A leucine on an exposed β-strand is the most distinctive residue of this site on the target, a CarD family transcriptional regulator from Eubacteriales. It offers an 85-residue minibinder both a backbone to pair with and a nonpolar side chain to cover. Every structure and effect described here is computed, and none has experimental confirmation.

Target sequence: MYTVGEKVAHPMHGAGVIEQILPREEGGKERLFYLLRLCVGSMTLLLPCDSCGAVGLRPTVSREEAQNLLDSLEEIPVCQEGNWNQRYKDNMQRIRSGDLEQVAVVIRSLRRRDGQKNLSTGERKMLSSAKKILVSELSLVLEQDYGQIEHIVEKTLV

Starting binder: QPTVDFPASGFAKNLQELIVRREPEIVASFPGVKSPRSVRLLSALISDDQRTATLEYEYDDGRRFYIDLELTDDGRLRAALRPAQ

Structure prediction before any mutation:
């Protein structure tokens, strides 16, 4: 169970902070909701506490892990093997894995391909989502401005 | 896409409060959703201005669907059912 003030990451919406734990009576029982303040998009995520496992909510990486990834972004590999369907499925799985290094692989791979060919609409949305996920968690954990982290990612993962 | 409009009277001023208190009434208004008790709310993504939200639901068999909410300028709540892709 998370506590108020804890930094967490949603596999599709990115990182945020537990702002409140709200009670609701449901079927004669009290249920609890997390209220998460997301770092990006001026959005709040309301999440039943018992849905965290099904959703894939996790604690953020450590400050050390975040800094190490940020410092090694230029070493992130490109993965473009397979046909379009295989690449799309592989990239979607990388994003959903909750592994920030794998999310960075998706970003770099799609940016590299965009420089070679136009991305599909689905790939462009995937790139946008992957960037949101990576930048929000790094920004939150390192306590650095979102735009500054976004700039580093945009400059390096290409 | 099935939609339902609710009159302004009886609803809260913001979507966060409305969802916490009354989302079962919203999901029950869609006849295409089999038994509201066989679905669970996974999450609700709510805009900071409290005017739009996307609710994600899951059936007990793991299938998912969404309900998109909008509080209109005149204080009505619009709800639209959207299947998962």
């Amino acid at each position: 169970m998370y506590t108020v003030g804890e930094k967490v990451a949603h596999p599709m919406h990115g990182a945020g902070v537990i702002e409140q734990i709200l009670p609701r009576e449901e079927g004669g029982k009290e249920r609890l909701f997390y209220l998460l303040r997301l770092c990006v998009g001026s959005m709040t995520l309301l999440l039943p506490c018992d849905s965290c496992g099904a959703v894939g909510l996790r604690p953020t990486v450590s400050r050390e892990e975040a800094q190490n990834l940020l410092d090694s972004l230029e070493e992130i590999p490109v993965c473009q093997e397979g046909n379009w369907n295989q690449r799309y499925k592989d990239n979607m799985q990388r994003i959903r894995s909750g592994d920030l290094e794998q999310v960075a692989v998706v970003i770099r791979s799609l940016r590299r391909r965009d420089g070679q060919k136009n991305l599909s609409t689905g790939e462009r949305k995937m790139l946008s989502s992957a960037k949101k996920i990576l930048v929000s968690e790094l920004s939150l954990v390192l306590e650095q401005d979102y735009g500054q982290i976004e700039h580093i990612v945009e400059k390096t993962l290409v | 896409q099935p939609t339902v409009d609710f009159p302004a009277s009886g609803f809260a001023k913001n979507l966060q409060e409305l969802i916490v208190r009354r989302e079962p009434e919203i999901v029950a208004s869609f006849p295409g959703v089999k038994s509201p008790r066989s679905v669970r709310l996974l999450s609700a993504l709510i805009s900071d201005d409290q005017r739009t939200a996307t609710l994600e639901y899951e059936y007990d068999d793991g299938r998912r669907f969404y309900i998109d909410l909008e509080l209109t300028d005149d204080g009505r709540l619009r709800a639209a059912l959207r299947p998962a892709q």

That leucine is the target's Leu46. The binder's second strand runs alongside it, with Ala44, Ile46 and the following loop residue Asp48 forming backbone hydrogen bonds to the target's Leu46, Thr44 and Ser42, respectively. The binder's first helix lies across the target's Arg24, Leu35 and Leu46. All edits are to the binder, and each round is compared with the parent sequence, the best design up to that point.

## Round 1

Q16Y+V20E+E58Y is flagged for a predicted loss of affinity. In the first helix, Tyr16 keeps the contact with the target's Leu35 and adds Leu22, while Tyr58 on the third strand hydrogen-bonds to the target's Arg31. However, Glu20 gives up valine's packing against the target's Arg24 and Leu46, and the binder's Ile19 and Leu41 also lose contacts. A carboxylate may suit this nonpolar patch poorly, although no edit is tested alone.

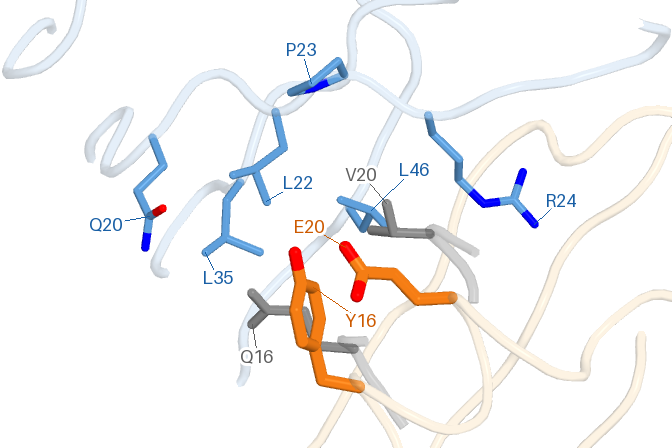
Q16Y and V20E near the target's Leu22, Arg24, Leu35 and Leu46, with old side chains gray, new ones orange and target residues blue. The close-ups each come from a single predicted structure, whose polar contacts are dashed; some don't hold up in repeat predictions, and the text doesn't count them.

## Round 2

Introduced into the binder, E23R+A44E+I46V gives a severely compromised predicted affinity, with no reliable placement on the target. Arg23 puts a positive charge where the helix had a salt bridge to the target's Arg24. The other two edits alter residues that pair with the target's strand. Charge repulsion or disturbed pairing could each contribute.

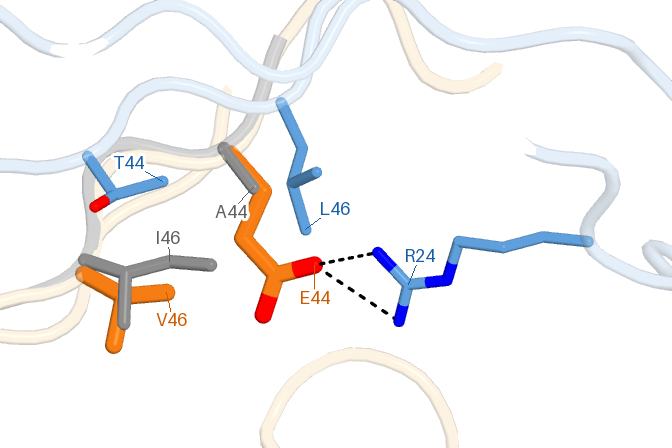
A44E and I46V with the target's Arg24, Thr44 and Leu46.

## Round 3

With L45F+S47L+E58L included, the binder is expected to fall far short of the parent sequence, and its position becomes uncertain. The binder's Leu45 originally rests against the target's His13, Met43 and Leu45, while Ser47 grazes Ser42 and Met43. Enlarging both may crowd the paired strands. Removing the charge at position 58, which only brushes the target's Ala54, has no separable effect.

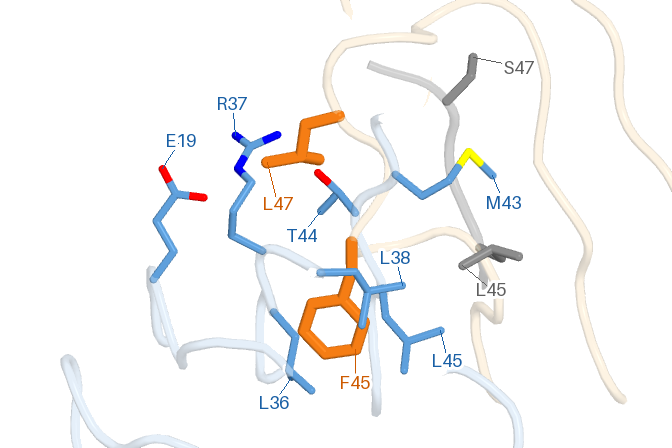
L45F and S47L, overlaid on the earlier design's pose, near the target's Leu38, Met43, Thr44 and Leu45.

## Round 4

When E23S+I46V+I67V is introduced, modelled binding declines sharply and no dependable arrangement emerges. Ser23 cannot form the salt bridge to the target's Arg24, Val46 shortens a side chain on the pairing strand, and position 67 on the fourth strand had no consistent target contact. I46V also appears in round 2, which makes it a suspect without isolating it.

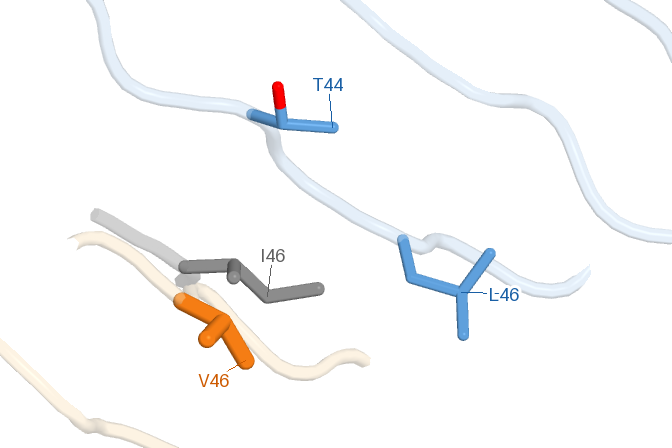
I46V beside the target's Thr44 and Leu46.

## Round 5

For this binder, S43A+I46Q+R64Y is predicted to hinder binding greatly, again leaving the complex ill defined. In the parent sequence, Ser43 rests on the target's Leu45, Ile46 pairs with Thr44, and Arg64 on the fourth strand hydrogen-bonds to the backbone of Ala54. Glutamine favors strands less than isoleucine does, and tyrosine is unlikely to reproduce arginine's bond, so several explanations fit.

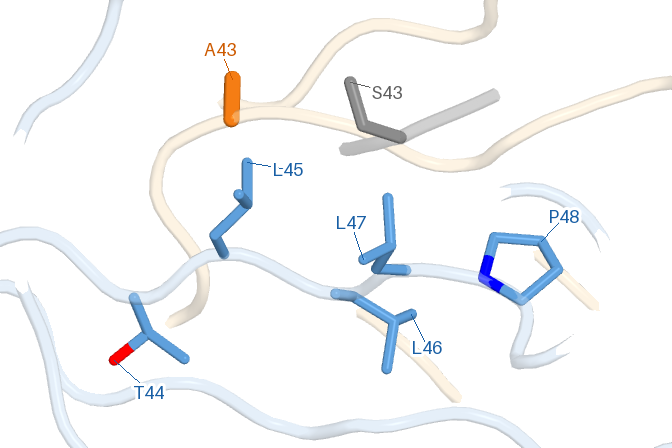
S43A, overlaid on the earlier design's pose, near the target's Leu45, Leu46 and Pro48.

## Round 6

A44K is flagged as making little difference to predicted affinity. Lys44 keeps the backbone pairing with the target's Leu46 and adds a salt bridge to Glu26. Meanwhile, the binder's helix loses packing at Gln16, Ile19 and Val20, which may offset the new attraction. The starting design remains the parent sequence.

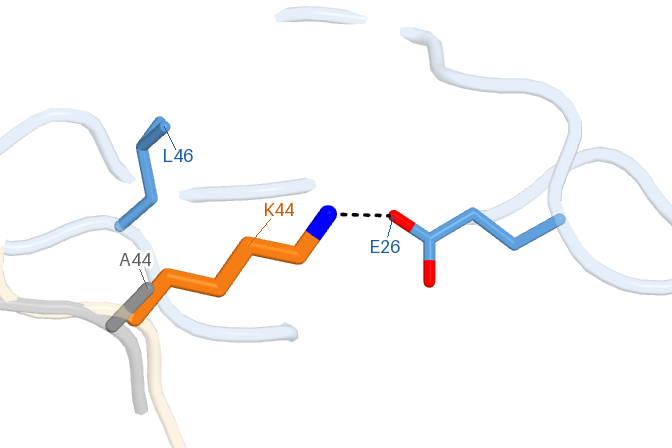
A44K with the target's Glu26 and Leu46.

## Round 7

L41T+A44I+L45Y leaves computed affinity heavily compromised. Ile44 adds packing on the target's Leu46, and Tyr45 hydrogen-bonds to His13 and reaches Leu38. Yet Thr41 leaves the target's Pro48 and Ser51 for Glu26, Arg31 and Phe33, and the helix loses contacts at binder positions 16, 19 and 20. The binder appears to have shifted, at a cost that the new contacts do not repay.

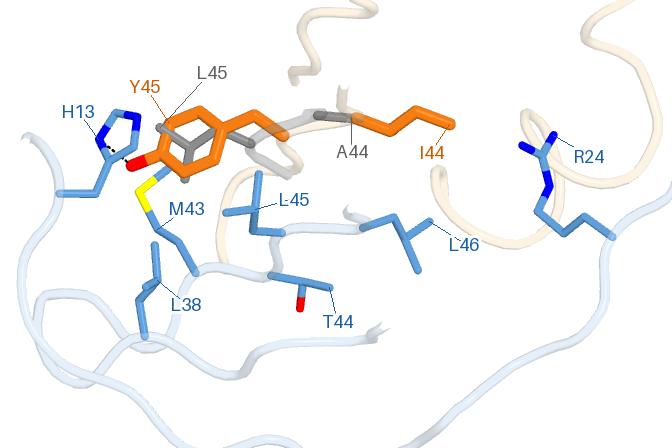
L45Y and A44I among the target's His13, Leu38, Met43, Leu45 and Leu46.

## Round 8

A binder carrying S47Q is expected to perform far worse than the parent sequence. The small serine only grazes the target's Ser42 and Met43, whereas glutamine packs against Met43. At the strand's other end, the binder's Leu41 forms a backbone hydrogen bond with the target's Arg31, and Arg40 approaches that same positive charge, as it does in rounds 1 and 7. Extra bulk at position 47 may push the binder out of place, which would also fit round 3.

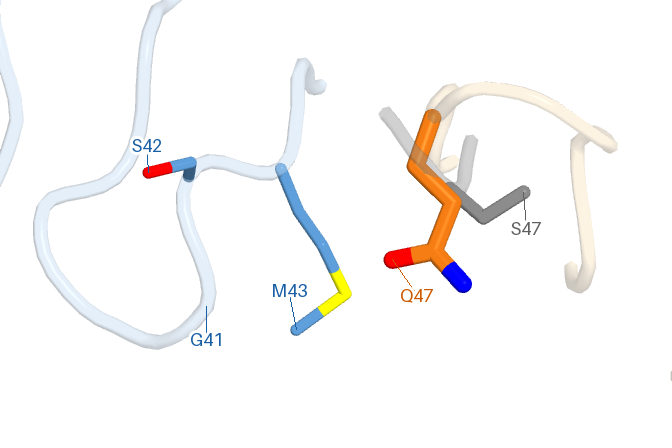
S47Q beside the target's Gly41, Ser42 and Met43.

## Round 9

When R21E is introduced, predicted binding improves. Arg21 in the first helix has no consistent target contact, and Glu21 only brushes the target's Arg24. So light a contact explains little, but replacing a positive charge with a negative one near that arginine plausibly helps. R21E is carried forward into the parent sequence.

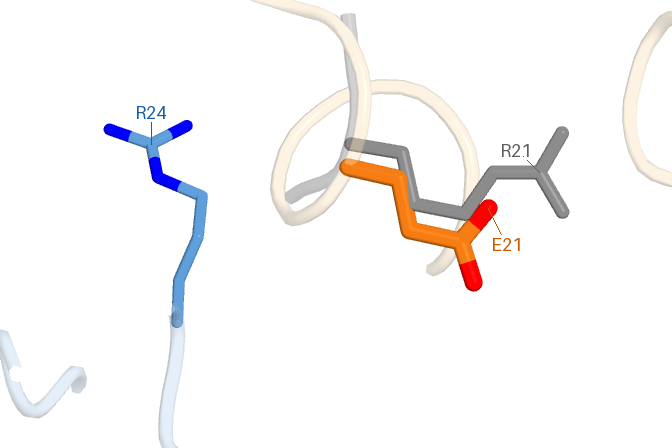
R21E with the target's Arg24.

## Round 10

E23D is modelled as binding-neutral. The shorter acid loses the helix's salt bridge with the target's Arg24 and only skims Arg31. The binder's Pro24 also leaves Arg24, and the backbone hydrogen bond to the target's Ser51 passes from Leu41 to Leu42. The salt bridge seems to contribute little, and the edit is not retained.

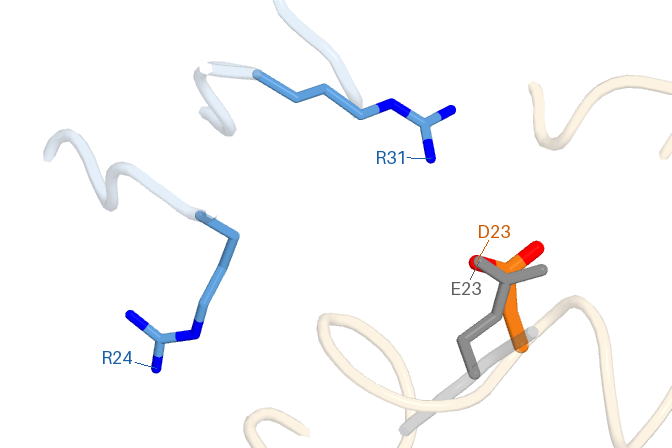
E23D with the target's Arg24 and Arg31.

## Round 11

I19L+R40M+L45M is flagged as leaving predicted affinity about the same. Leu19 trades packing on the target's Leu46 for a backbone hydrogen bond to Arg24, and Met40 turns a glancing contact with Ala54 into packing. Met45 retains the target's Met43 and Leu45 and adds His13 and Leu38. A flexible nonpolar chain apparently fits here, but the set brings no net gain and is dropped.

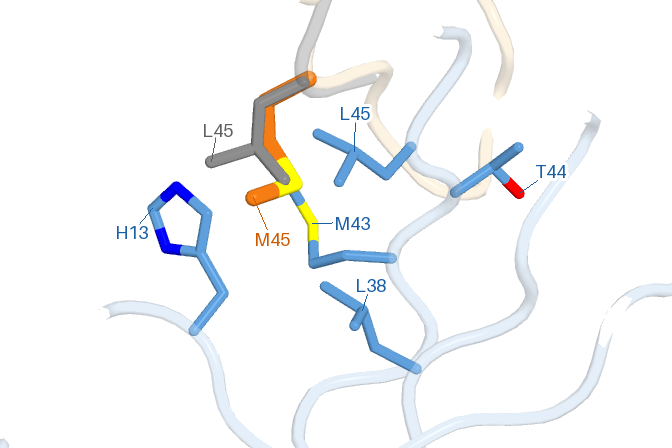
L45M among the target's His13, Leu38, Met43 and Leu45.

## Round 12

With L42M, computed affinity is conserved. Leu42 on the second strand lightly touches several target residues from Leu47 to Val55, while methionine settles against Ala54 and Val55. Exchanging one nonpolar side chain for another appears to be an even trade, so the parent sequence keeps leucine.

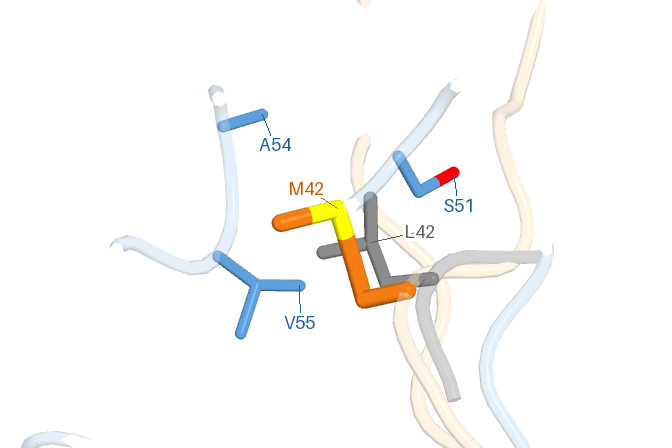
L42M near the target's Ser51, Ala54 and Val55.

## Round 13

With E23A in place, the binder is predicted to track the parent sequence closely. Alanine removes the salt bridge to the target's Arg24 and makes no lasting contact of its own. Together with round 10, this suggests that Glu23 is dispensable in this background, and that losing its salt bridge is a weak explanation for rounds 2 and 4. The edit is not kept.

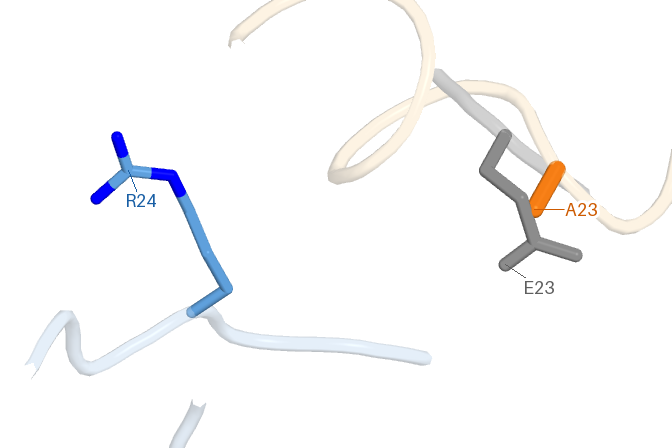
E23A with the target's Arg24.

## Round 14

When L41A is introduced, modelled binding holds steady. Ala41 loses leucine's packing on the target's Pro48 but preserves the backbone hydrogen bond to Ser51. The binder's Ile19 and Val20 also come away from the target's Leu46. The contacts do not explain why these losses cost so little, and the parent sequence is unchanged.

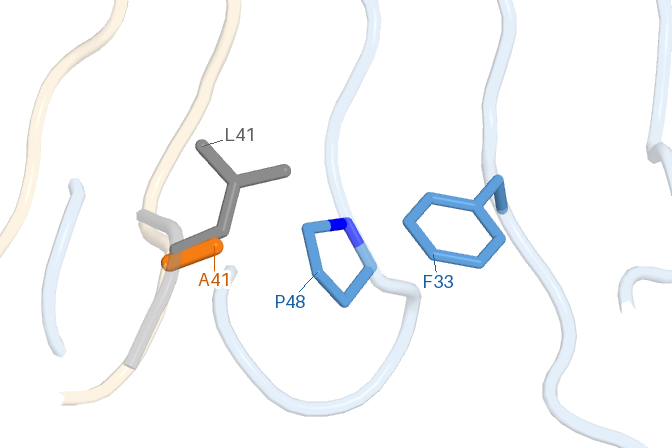
L41A near the target's Phe33 and Pro48.

## Round 15

D48N is predicted to hinder binding. In the loop after the pairing strand, asparagine still rests on the target's Ser42 but loses aspartate's salt bridge to Arg37. The binder's Ser43 also leaves the target's Leu45. Because the two side chains are similar in size and shape, the missing negative charge is the likeliest cause, and Asp48 stays.

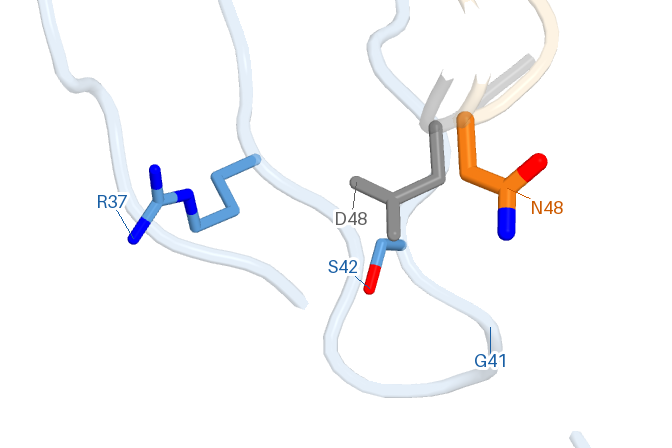
D48N with the target's Arg37, Gly41 and Ser42.

## Round 16

Q16T+V20I+L41F is flagged for a predicted gain in affinity. Thr16 maintains the contact with the target's Leu35, and Phe41 still covers Pro48, though without the backbone hydrogen bond to Ser51. Ile20 keeps Leu46, exchanges a backbone hydrogen bond to Arg24 for packing, and reaches Phe33. The binder's Glu23 loses its salt bridge. Fuller nonpolar coverage may explain the gain, but no single edit can be credited, and all three are carried forward.

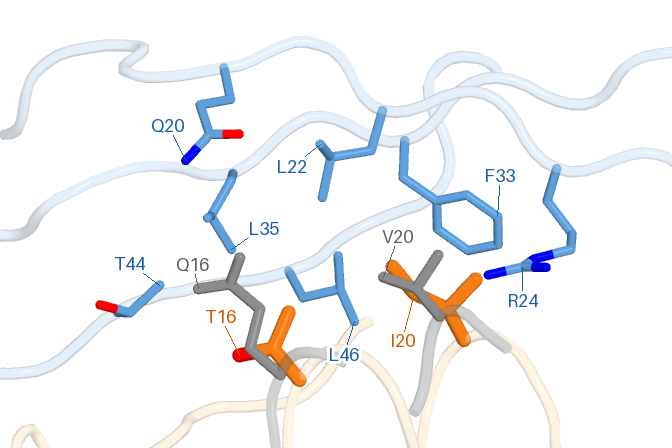
V20I and Q16T near the target's Arg24, Phe33, Leu35 and Leu46.

## What the target asks of a binder

The best design overall carries Q16T+V20I+R21E+L41F. It is predicted to bind far better than the starting design, with a confidently modelled interface.

Final binder: QPTVDFPASGFAKNLTELIIEREPEIVASFPGVKSPRSVRFLSALISDDQRTATLEYEYDDGRRFYIDLELTDDGRLRAALRPAQ

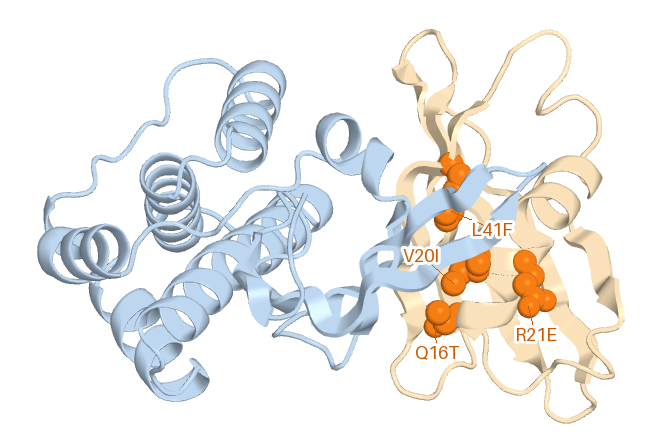
The final complex, with the target pale blue, the binder pale orange and side chains that differ from the start shown as orange spheres.

The predictions favor a binder strand that pairs through positions 44, 46 and 48 with the target's Leu46, Thr44 and Ser42. They favor a small serine at 47 and a negative charge at 48 to meet the target's Arg37, both supported by single edits. Position 45 suits leucine or methionine against the target's His13, Met43 and Leu45. Isoleucine is the safest choice at 46, although its replacements are only tested alongside other edits.

On the helix, the favored design places threonine at 16 against the target's Leu35, isoleucines at 19 and 20 over Leu46, and glutamate at 21 near Arg24. Phe41 covers the target's Pro48, and Arg64 bonds to the backbone of Ala54. Positions 23, 41, 42 and 44 each tolerate at least one substitution.

The predictions argue most directly against enlarging position 47, neutralizing position 48 or keeping arginine at 21. Aromatic residues at 45 and glutamate at 20 warrant caution, since they appear only in combinations predicted to bind worse. New contacts that come with a displaced helix or strand bring no predicted benefit.